Client: The target is a PIN domain-containing protein from Bacteroidota: MLYQVIIVVDTNIIFSGVLNPNGRISDLLLNSFQSFDFYAPTFILEELKKHRGKLLQISKLEEHELDFIQGVIIKKVKLIDIENISSKIWEKSLNLVHDVDEFDAPFIALSLQLKSPLWTGDKKLIRGLNKKGFNLVLDTKTISKMR

The starting antibody Fv, numbered sequentially along its heavy (H:) and light (L:) chains, is: VH: EVQLQQSGPELVQPGASVKISCKTSGYLLYYFKMHWVKQSHGKSLEWIGGIYALYDKISYKQSFKDKATLTVDKSSSTAYMELNSLTSEDSAVYYCATLRLFYWGQGTLVTVSA VL: DILLTQSPAILSVSPGERVSFSCRASQSVSNRLHWFQQRINGSPRLLIEYASNSASGIPSRFSGSGSGTDFTLTINSVESEDIADYYCQQDYNTPWTFGSGTKLEIK

Predicted complex (target, then binder):
């Protein structure tokens, strides 16, 4: 029976994995099965669709290559519908992020729901929440050390 | 401190249309459905439908499918409900609500005068 | 459509009394039954979500119980500010539906 640490991933972590298939973030997403159980809100699928053209341009991948990488990465991530998160957890998330970045509220709400860390590259979010005593926001270096 | 701000009361004639607005924060309209609810005579509440702008999905209660049209203007963070072919039975207070009906607007009174 | 039947239509009580509101669903809604308060000239306010969980900001005197088809909202010691209409609502199936409400009056 494998023990895995639950890690919530934000949209930009997913984007970074897709954009740089040979990078550290992609390696962590694809090759951390023994260490991590990755979760994200279902709306990241729509974010990937909306930004497909930009992802192709920046990654310099052919369409088949992008589809393959996205498919493999998304298969490693469990998708959660955030509509069902309770009003108490949602209000707590909003209170944490309203003066930092209110668009991060869904990721913090899912992290609170799962009682598990958020993996993000957003240093402003990490610093802002650490000042409030919320330390379940981890950068890529920390995630890498935990594997 | 979430606020859903609805447009003011409407007095309209039978057969006309009315468009009610509901302004809120961009992150609520981005991540959550906006729902609309009718309350007749200060009594029963009736769900009209909901719009999920992120997924371009709209659902209506069947009885409102030909009566109401739900839209969102993302640039102004405003949801709208248009009611057409108004009759006296459409006189009611109309609410917008989001986060599964946790946050509510203040209501918009629509009065259809004979 | 799932019918929600609330009883009684009116409850009249004295301050400090314990009161209970009943909501019965025409079919199982699991725990997807929620309770709302509406004061005169006010918008609905969520009190209880998922049958028994207090919504954010709700006083502890409000509680909910039940599952499936039979649900109860309880105020353990009524205060004058609790004068309102109370509605149950289900979001188990579309269309979402509300009960017809129970009016709470203070003697």
């Amino acid at each position: 029976m494998l023990y895995q640490v639950i890690i919530v991933v934000d949209t930009n972590i997913i984007f970074s994995g897709v954009l740089n298939p040979n990078g550290r973030i992609s390696d962590l997403l694809l090759n951390s099965f023994q260490s991590f159980d990755f979760y994200a809100p279902t709306f990241i699928l729509e974010e990937l669709k909306k930004h497909r053209g930009k992802l192709l341009q920046i990654s310099k991948l052919e369409e088949h290559e992008l589809d393959f990488i996205q498919g493999v990465i998304i298969k490693k991530v469990k998708l959660i519908d955030i509509e069902n998160i309770s009003s108490k957890i949602w209000e707590k998330s909003l209170n944490l992020v309203h003066d930092v970045d209110e668009f991060d509220a869904p990721f913090i709400a899912l992290s609170l729901q799962l009682k598990s860390p958020l993996w993000t590259g957003d240093k402003k979010l990490i610093r802002g929440l650490n000042k409030k005593g919320f330390n379940l926001v981890l950068d890529t270096k920390t995630i890498s050390k935990m594997r | 401190e979430v606020q859903l701000q609805q447009s003011g009361p409407e007095l309209v004639q039978p057969g006309a249309s009315v468009k009610i607005s509901c302004k809120t924060s961009g992150y609520l309209l981005y991540y959550f459905k906006m729902h609309w609810v009718k309350q007749s005579h200060g009594k029963s509440l009736e769900w009209i439908g909901g719009i999920y702008a992120l997924y371009d999905k709209i659902s209506y209660k069947q009885s409102f499918k030909d009566k109401a049209t739900l839209t969102v203007d993302k640039s102004s963070s405003t949801a709208y409900m248009e009611l057409n072919s108004l009759t006296s039975e459409d006189s009611a207070v109309y609410y917008c609500a989001t986060l599964r009906l946790f946050y509510w607007g203040q209501g918009t009174l629509v009065t259809v005068s004979a | 459509d799932i019918l929600l039947t609330q009883s009684p239509a009116i409850l009249s009580v004295s301050p400090g009394e314990r009161v209970s509101f009943s909501c019965r669903a025409s079919q199982s809604v699991s725990n997807r039954l929620h309770w709302f308060q509406q004061r005169i000239n006010g918008s609905p306010r969520l009190l209880i979500e998922y049958a028994s969980n207090s919504a954010s900001g709700i006083p502890s005197r409000f509680s909910g119980s039940g599952s499936g088809t039979d649900f109860t909202l309880t105020i353990n010691s009524v205060e004058s500010e609790d004068i309102a209409d109370y509605y149950c609502q289900q979001d188990y199936n579309t269309p979402w539906t509300f009960g017809s409400g129970t009016k709470l009056e203070i003697k």

Consultant: All structures and binding effects here are predictions from modelled interfaces, not measurements.

Client: After L:Ser54→Leu in CDR-L2, does the binder hold the target more or less avidly?

Consultant: Apparently neither; predicted binding is about the same, so the starting design remains the baseline. Serine only grazes the target's Lys88, and so does leucine. The extra hydrophobic bulk probably finds little to bury itself against.

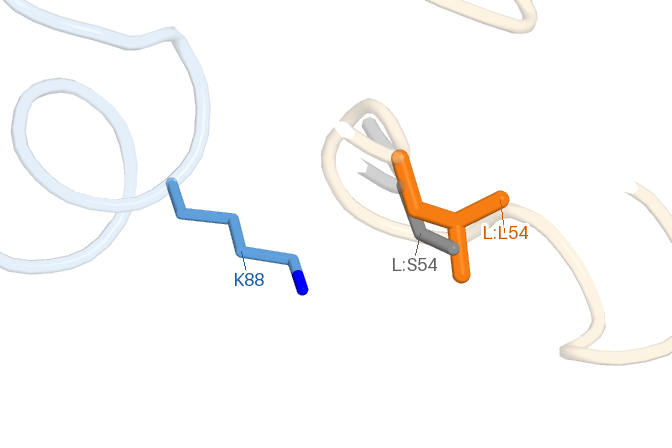
L:Ser54→Leu beside target Lys88, with the old side chain gray, the new one orange and the target blue. Dashes in these pictures mark polar contacts in a single prediction; some don't hold up in repeat predictions, and the text doesn't count them.

Client: Is H:Tyr27→Asn in CDR-H1 bad news for binding?

Consultant: Yes, predicted binding suffers. The tyrosine lies against the target's Leu94, Glu102 and Phe103, whereas asparagine keeps only Phe103. A small polar amide seems a poor partner for this largely greasy patch, and new light-chain hydrogen bonds do not make up the difference.

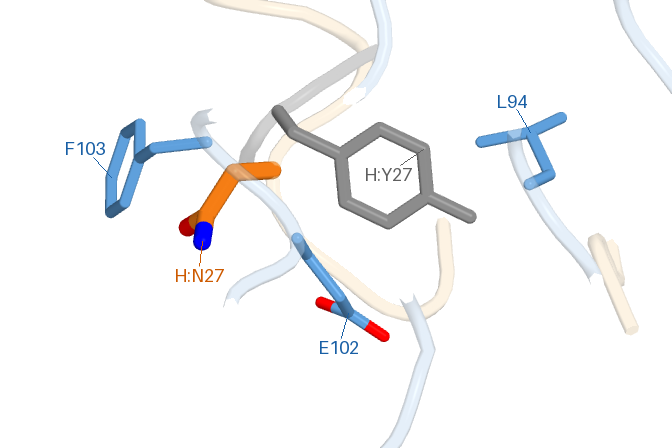
H:Tyr27→Asn with target Leu94, Glu102 and Phe103.

Client: Compare the H:Tyr31→Val variant, also in CDR-H1, with the baseline: which binds more tightly?

Consultant: The baseline, by a large predicted margin. The tyrosine nestles against the target's Phe43, Phe103 and Pro106 and hydrogen-bonds to the Phe103 backbone. With valine, no reliable binding arrangement emerges. It lacks both ring and hydroxyl, so I infer that an anchor is lost.

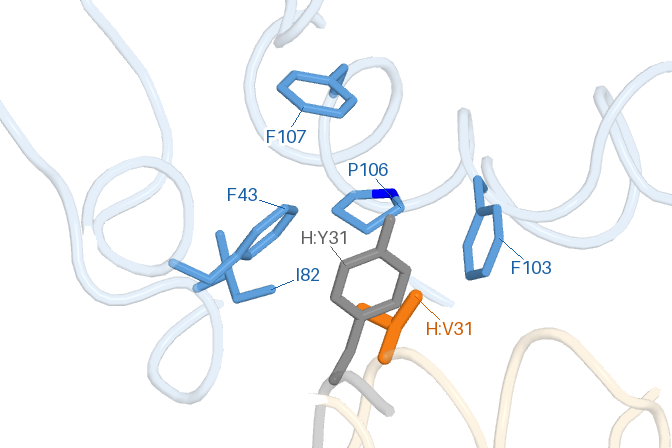
H:Tyr31→Val with target Phe43, Ile82, Phe103, Pro106 and Phe107.

Client: With H:Tyr31→Val, H:Tyr52→Glu in CDR-H2 and L:Ser54→Asn together, is binding more or less avid?

Consultant: Far less, the predictions say, and the complex is again uncertain. H:Tyr52 and L:Ser54 originally just brush the target's Glu83 and Lys88, respectively. The valine causes a similar loss alone, so we learn only that the other mutations do not rescue it.

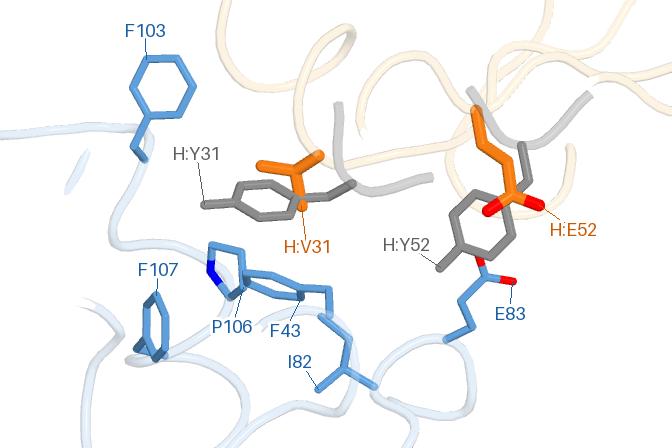
H:Tyr31→Val and H:Tyr52→Glu with target Phe43, Ile82, Glu83, Phe103 and Pro106.

Client: Does L:Arg32→Asp in CDR-L1 spell trouble?

Consultant: Yes, expected binding drops sharply. The arginine makes only a glancing contact with the target's Asn84, yet with aspartate the binder cannot be placed reliably. That contact hardly explains such a loss, though a negative charge may be unwelcome near the target's Glu83.

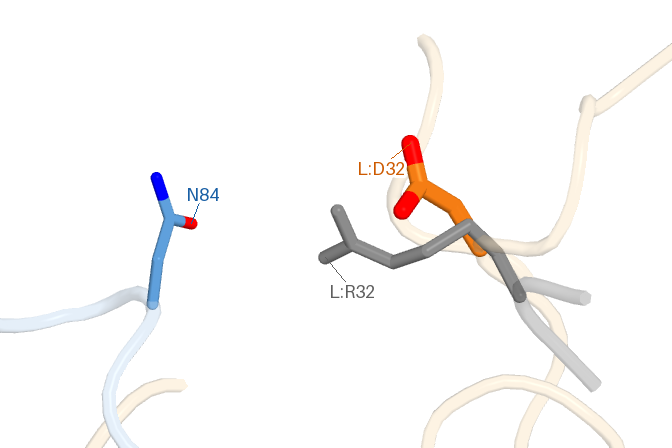
L:Arg32→Asp beside target Asn84.

Client: Take H:Tyr27→Val, H:Phe102→Leu in CDR-H3 and L:Tyr50→Phe in CDR-L2 together. Which binds more tightly, variant or baseline?

Consultant: The variant is predicted to, and it becomes the baseline. H:Val27 keeps only the target's Glu102 from the tyrosine's contacts, while H:Leu102 covers Ser87 and Glu91 as phenylalanine does. L:Phe50 rests against Asn84, giving up a hydrogen bond to its backbone, and L:Arg32 now hydrogen-bonds to that same target residue. No single mutation can take the credit.

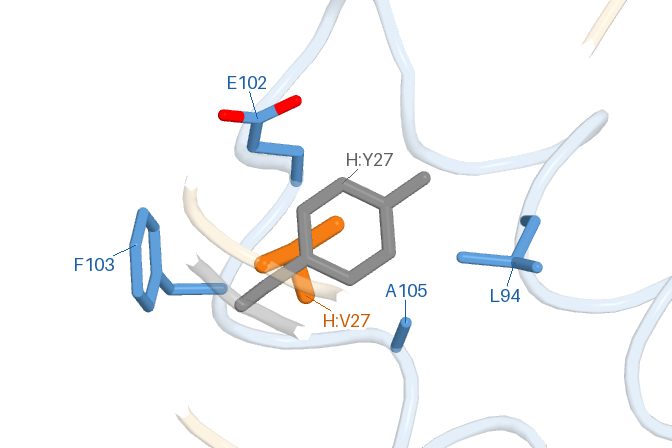
H:Tyr27→Val with target Leu94, Glu102, Phe103 and Ala105.

Client: After H:Tyr103→Met in CDR-H3, is the target bound more or less avidly?

Consultant: Less avidly, by prediction. In this baseline the tyrosine lightly touches the target's Glu91 and Leu94; methionine skims only Leu94. Those faint contacts explain little, but a flexible chain without a hydroxyl may serve less well beside the glutamate.

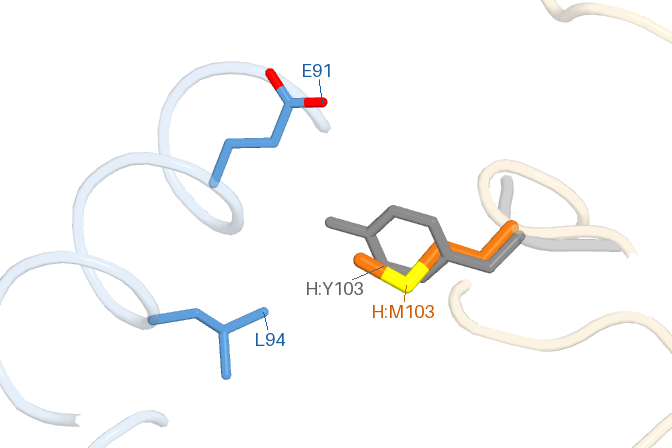
H:Tyr103→Met with target Glu91 and Leu94.

Client: And is H:Tyr103→His bad news?

Consultant: Yes, modelled binding weakens. Histidine keeps the faint contact with the target's Glu91 and loses Leu94. Each replacement reaches only part of what tyrosine does, which suggests that its size and polar tip matter together.

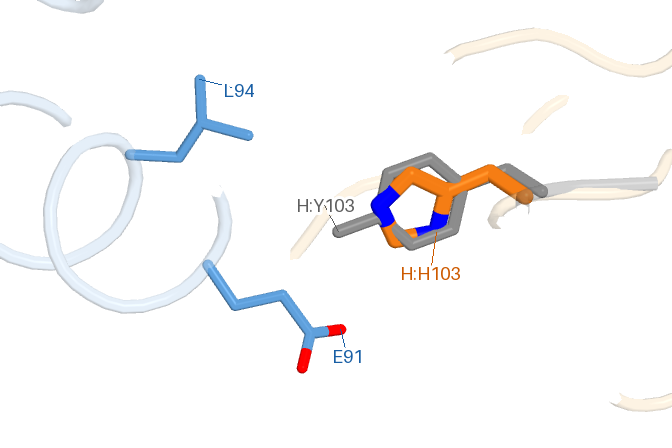
H:Tyr103→His with target Glu91 and Leu94.

Client: Set H:Gly26→Met in CDR-H1, H:Leu99→Asp in CDR-H3 and L:Ser54→Pro against the baseline. Which binds more tightly?

Consultant: The baseline does, in the predictions. H:Met26 leans on the target's Phe103, which glycine only approaches, and L:Pro54 still grazes Lys88. H:Asp99 gives up leucine's contact with Trp90 and puts a negative charge near the target's Glu83. Repulsion is a plausible cause, although the methionine or proline could also disturb its loop.

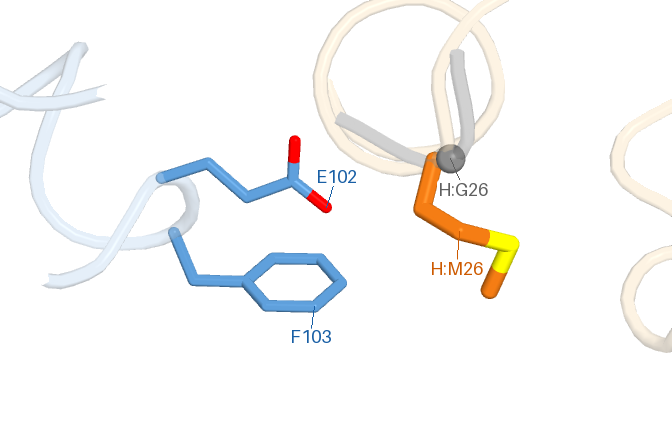
H:Gly26→Met with target Glu102 and Phe103.

Client: After H:Leu102→Tyr, L:Arg32→Phe and L:Phe50→Tyr, is binding more or less avid?

Consultant: Much less avid, as computed. H:Tyr102 retains the target's Ser87 and Glu91 and adds a hydrogen bond to Glu91. However, L:Phe32 loses arginine's bond to Asn84, and L:Tyr50 slips off Asn84 to skim Glu83. Loosening around Asn84 may outweigh the new bond, but the effects cannot be separated.

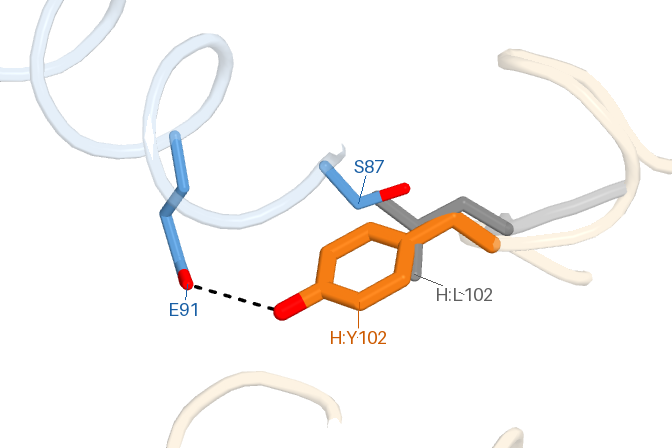
H:Leu102→Tyr with target Ser87 and Glu91.

Client: Is H:Leu99→Asn bad news for binding?

Consultant: No, good news: predicted binding rises, and this is the new baseline. Asparagine only brushes the target's Trp90, where leucine sits snugly. Meanwhile H:Phe32 gains the target's Ile82 and Glu83, H:Val27 gains Phe103, and H:Asp56 and H:Lys74 no longer sit near target charges of their own sign. The neutral amide may let its neighbours settle better without bringing aspartate's charge.

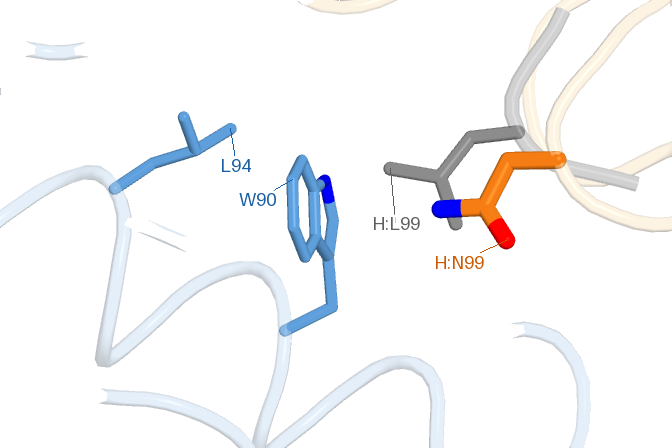
H:Leu99→Asn with target Trp90 and Leu94.

Client: Which binds more tightly, the baseline or a variant with H:Leu54→Ile in CDR-H2, L:Arg32→Lys and L:Phe50→Tyr?

Consultant: The baseline is expected to. H:Ile54 keeps the target's Phe43 but loses Glu46. L:Lys32 does not reproduce arginine's hydrogen bond to Asn84, and L:Tyr50 has only fleeting contact with Glu83 and Asn84, where phenylalanine rests on the latter. Any of these could contribute, but positive charge alone seems insufficient to hold Asn84.

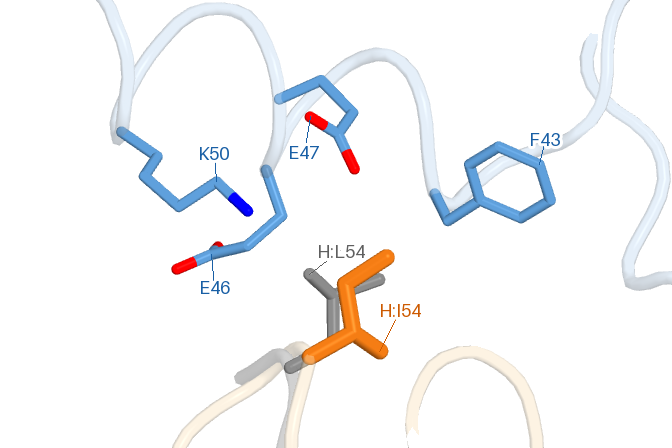
H:Leu54→Ile with target Phe43, Glu46, Glu47 and Lys50.

Client: After H:Tyr31→Leu, its CDR-H1 neighbour H:Phe32→Leu and L:Phe50→Val, is binding more or less avid?

Consultant: Far less, by prediction, with no dependable model of the complex. In the baseline, H:Tyr31 engages the target's Phe43, Ile82, Phe103 and Pro106, H:Phe32 covers Ile82, Glu83 and Trp90, and L:Phe50 meets Asn84. Aliphatic side chains apparently cannot replace all these rings at once, though the individual costs are unknown.

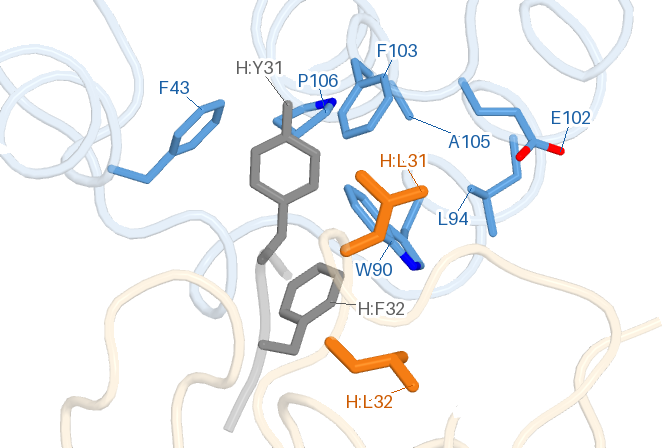
H:Tyr31→Leu and H:Phe32→Leu with target Phe43, Trp90, Leu94, Phe103 and Pro106.

Client: Is H:Val27→Gln bad news?

Consultant: Yes, predicted binding falls steeply. Glutamine touches the target's Glu102 and Phe103 just as valine does, so the contacts don't explain it. Given the earlier asparagine result, I suspect that covering a polar amide against Phe103 is costly.

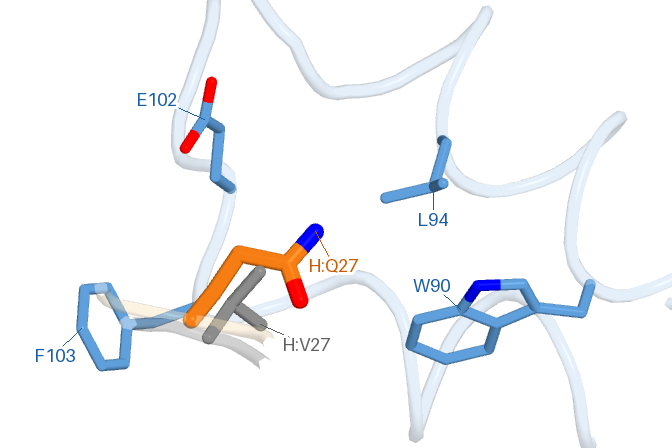
H:Val27→Gln with target Trp90, Leu94, Glu102 and Phe103.

Client: Compare the baseline with H:Tyr30→Trp in CDR-H1, H:Phe32→Trp and L:Arg32→Thr combined. Which binds more tightly?

Consultant: The baseline, by a wide computed margin. H:Trp30 keeps the target's Phe103 but loses tyrosine's hydrogen bonds to Glu47 and Lys50. H:Trp32 stays on Trp90 while trading Ile82 and Glu83 for Leu94, and L:Thr32 lets go of Asn84. H:Tyr103 also loses the hydrogen bonds it makes to Trp90 and Glu91 in this baseline. The larger rings may crowd the interface, but the threonine could share the blame.

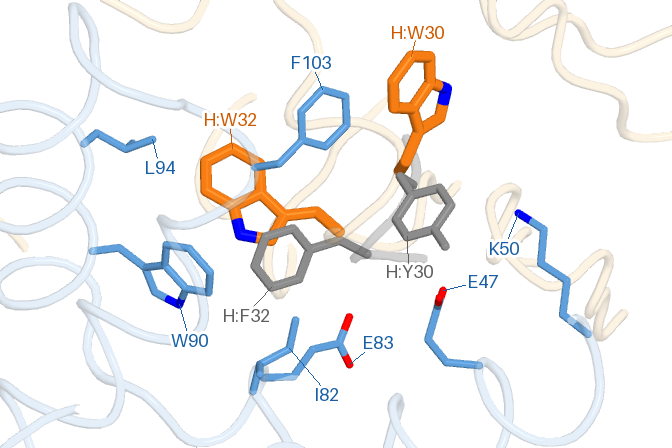
H:Tyr30→Trp and H:Phe32→Trp with target Glu47, Lys50, Ile82, Glu83, Trp90, Leu94 and Phe103.

Client: After H:Tyr52→Ser, does the binder hold on more or less avidly?

Consultant: More avidly, the predictions suggest, so it becomes the baseline. Neither side chain has a lasting contact with the target here. Nearby, the H:Leu54 backbone regains a hydrogen bond to the target's Lys50, although framework H:Lys74 also approaches that positive charge. The benefit is probably indirect, perhaps from letting CDR-H2 sit differently.

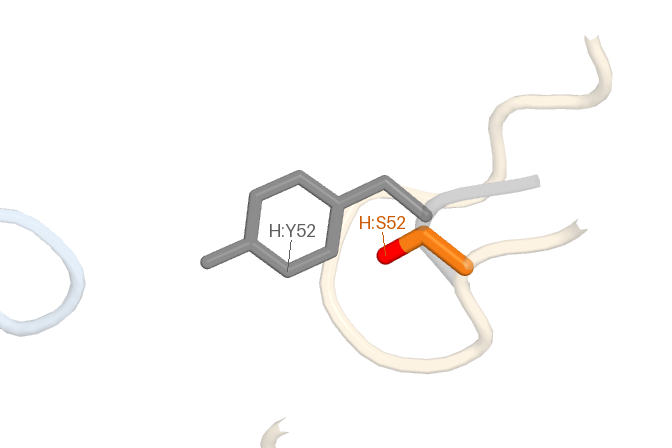
H:Tyr52→Ser, with no target residue close enough to be drawn.

Client: Is H:Phe32→Pro bad news for binding?

Consultant: Yes, it brings a large predicted loss, and the baseline stands. Proline abandons the ring's contacts with the target's Ile82, Glu83 and Trp90, and H:Tyr103 comes away from Trp90 too. Proline probably leaves a gap and may also distort CDR-H1.

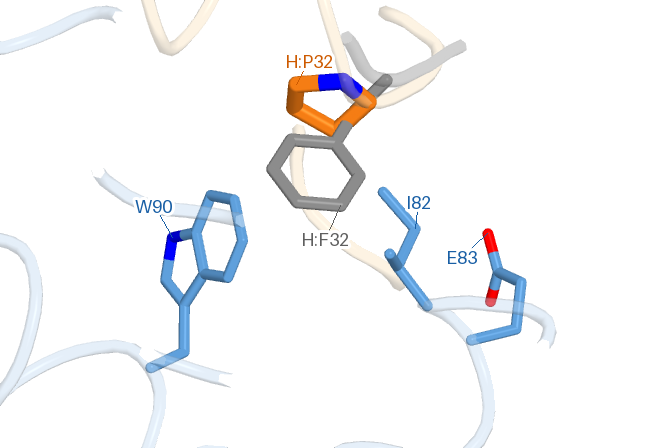
H:Phe32→Pro with target Ile82, Glu83 and Trp90.

Client: Which design comes out best overall?

Consultant: The one carrying H:Tyr27→Val, H:Tyr52→Ser, H:Leu99→Asn, H:Phe102→Leu and L:Tyr50→Phe. It is predicted to bind far better than the start, with a confidently modelled interface. Its sequence is: VH: EVQLQQSGPELVQPGASVKISCKTSGVLLYYFKMHWVKQSHGKSLEWIGGISALYDKISYKQSFKDKATLTVDKSSSTAYMELNSLTSEDSAVYYCATNRLLYWGQGTLVTVSA VL: DILLTQSPAILSVSPGERVSFSCRASQSVSNRLHWFQQRINGSPRLLIEFASNSASGIPSRFSGSGSGTDFTLTINSVESEDIADYYCQQDYNTPWTFGSGTKLEIK

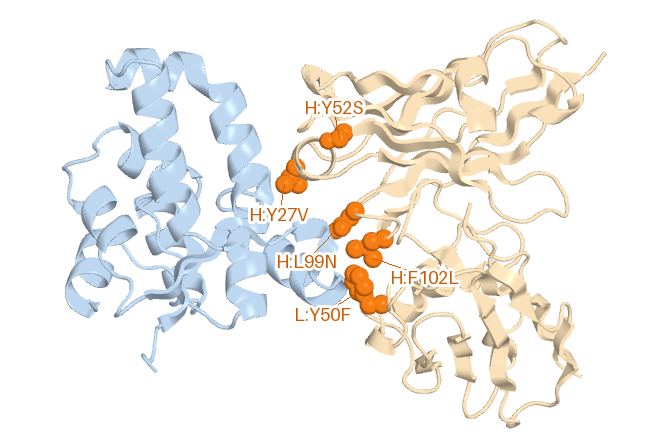
The final complex, with the target pale blue, the binder pale orange and the side chains that differ from the start as orange spheres.

Client: What does this target want from a binder?

Consultant: The predictions favor aromatic rings on its exposed helical surfaces: H:Tyr31 against Phe43, Ile82, Phe103 and Pro106, and H:Phe32 against Ile82, Glu83 and Trp90. Around them, they favor nonpolar side chains, with H:Val27 by Phe103, H:Leu54 by Phe43, H:Leu102 by Ser87 and L:Phe50 by Asn84, though these preferences rest largely on combined mutations.

Hydrogen bonds complete the modelled interface: H:Tyr30 to Glu47, H:Tyr103 to Trp90 and Glu91, L:Arg32 to Asn84, and the unvaried framework residue L:Glu49 to Ser87. H:Asn99 and H:Ser52 suggest that a modest, neutral side chain can help by leaving room for its neighbours.

The predictions argue against removing the rings at H:31 and H:32, placing polar amides at H:27, replacing H:Tyr103 or L:Arg32, and, more tentatively, adding negative charge near the target's Glu83.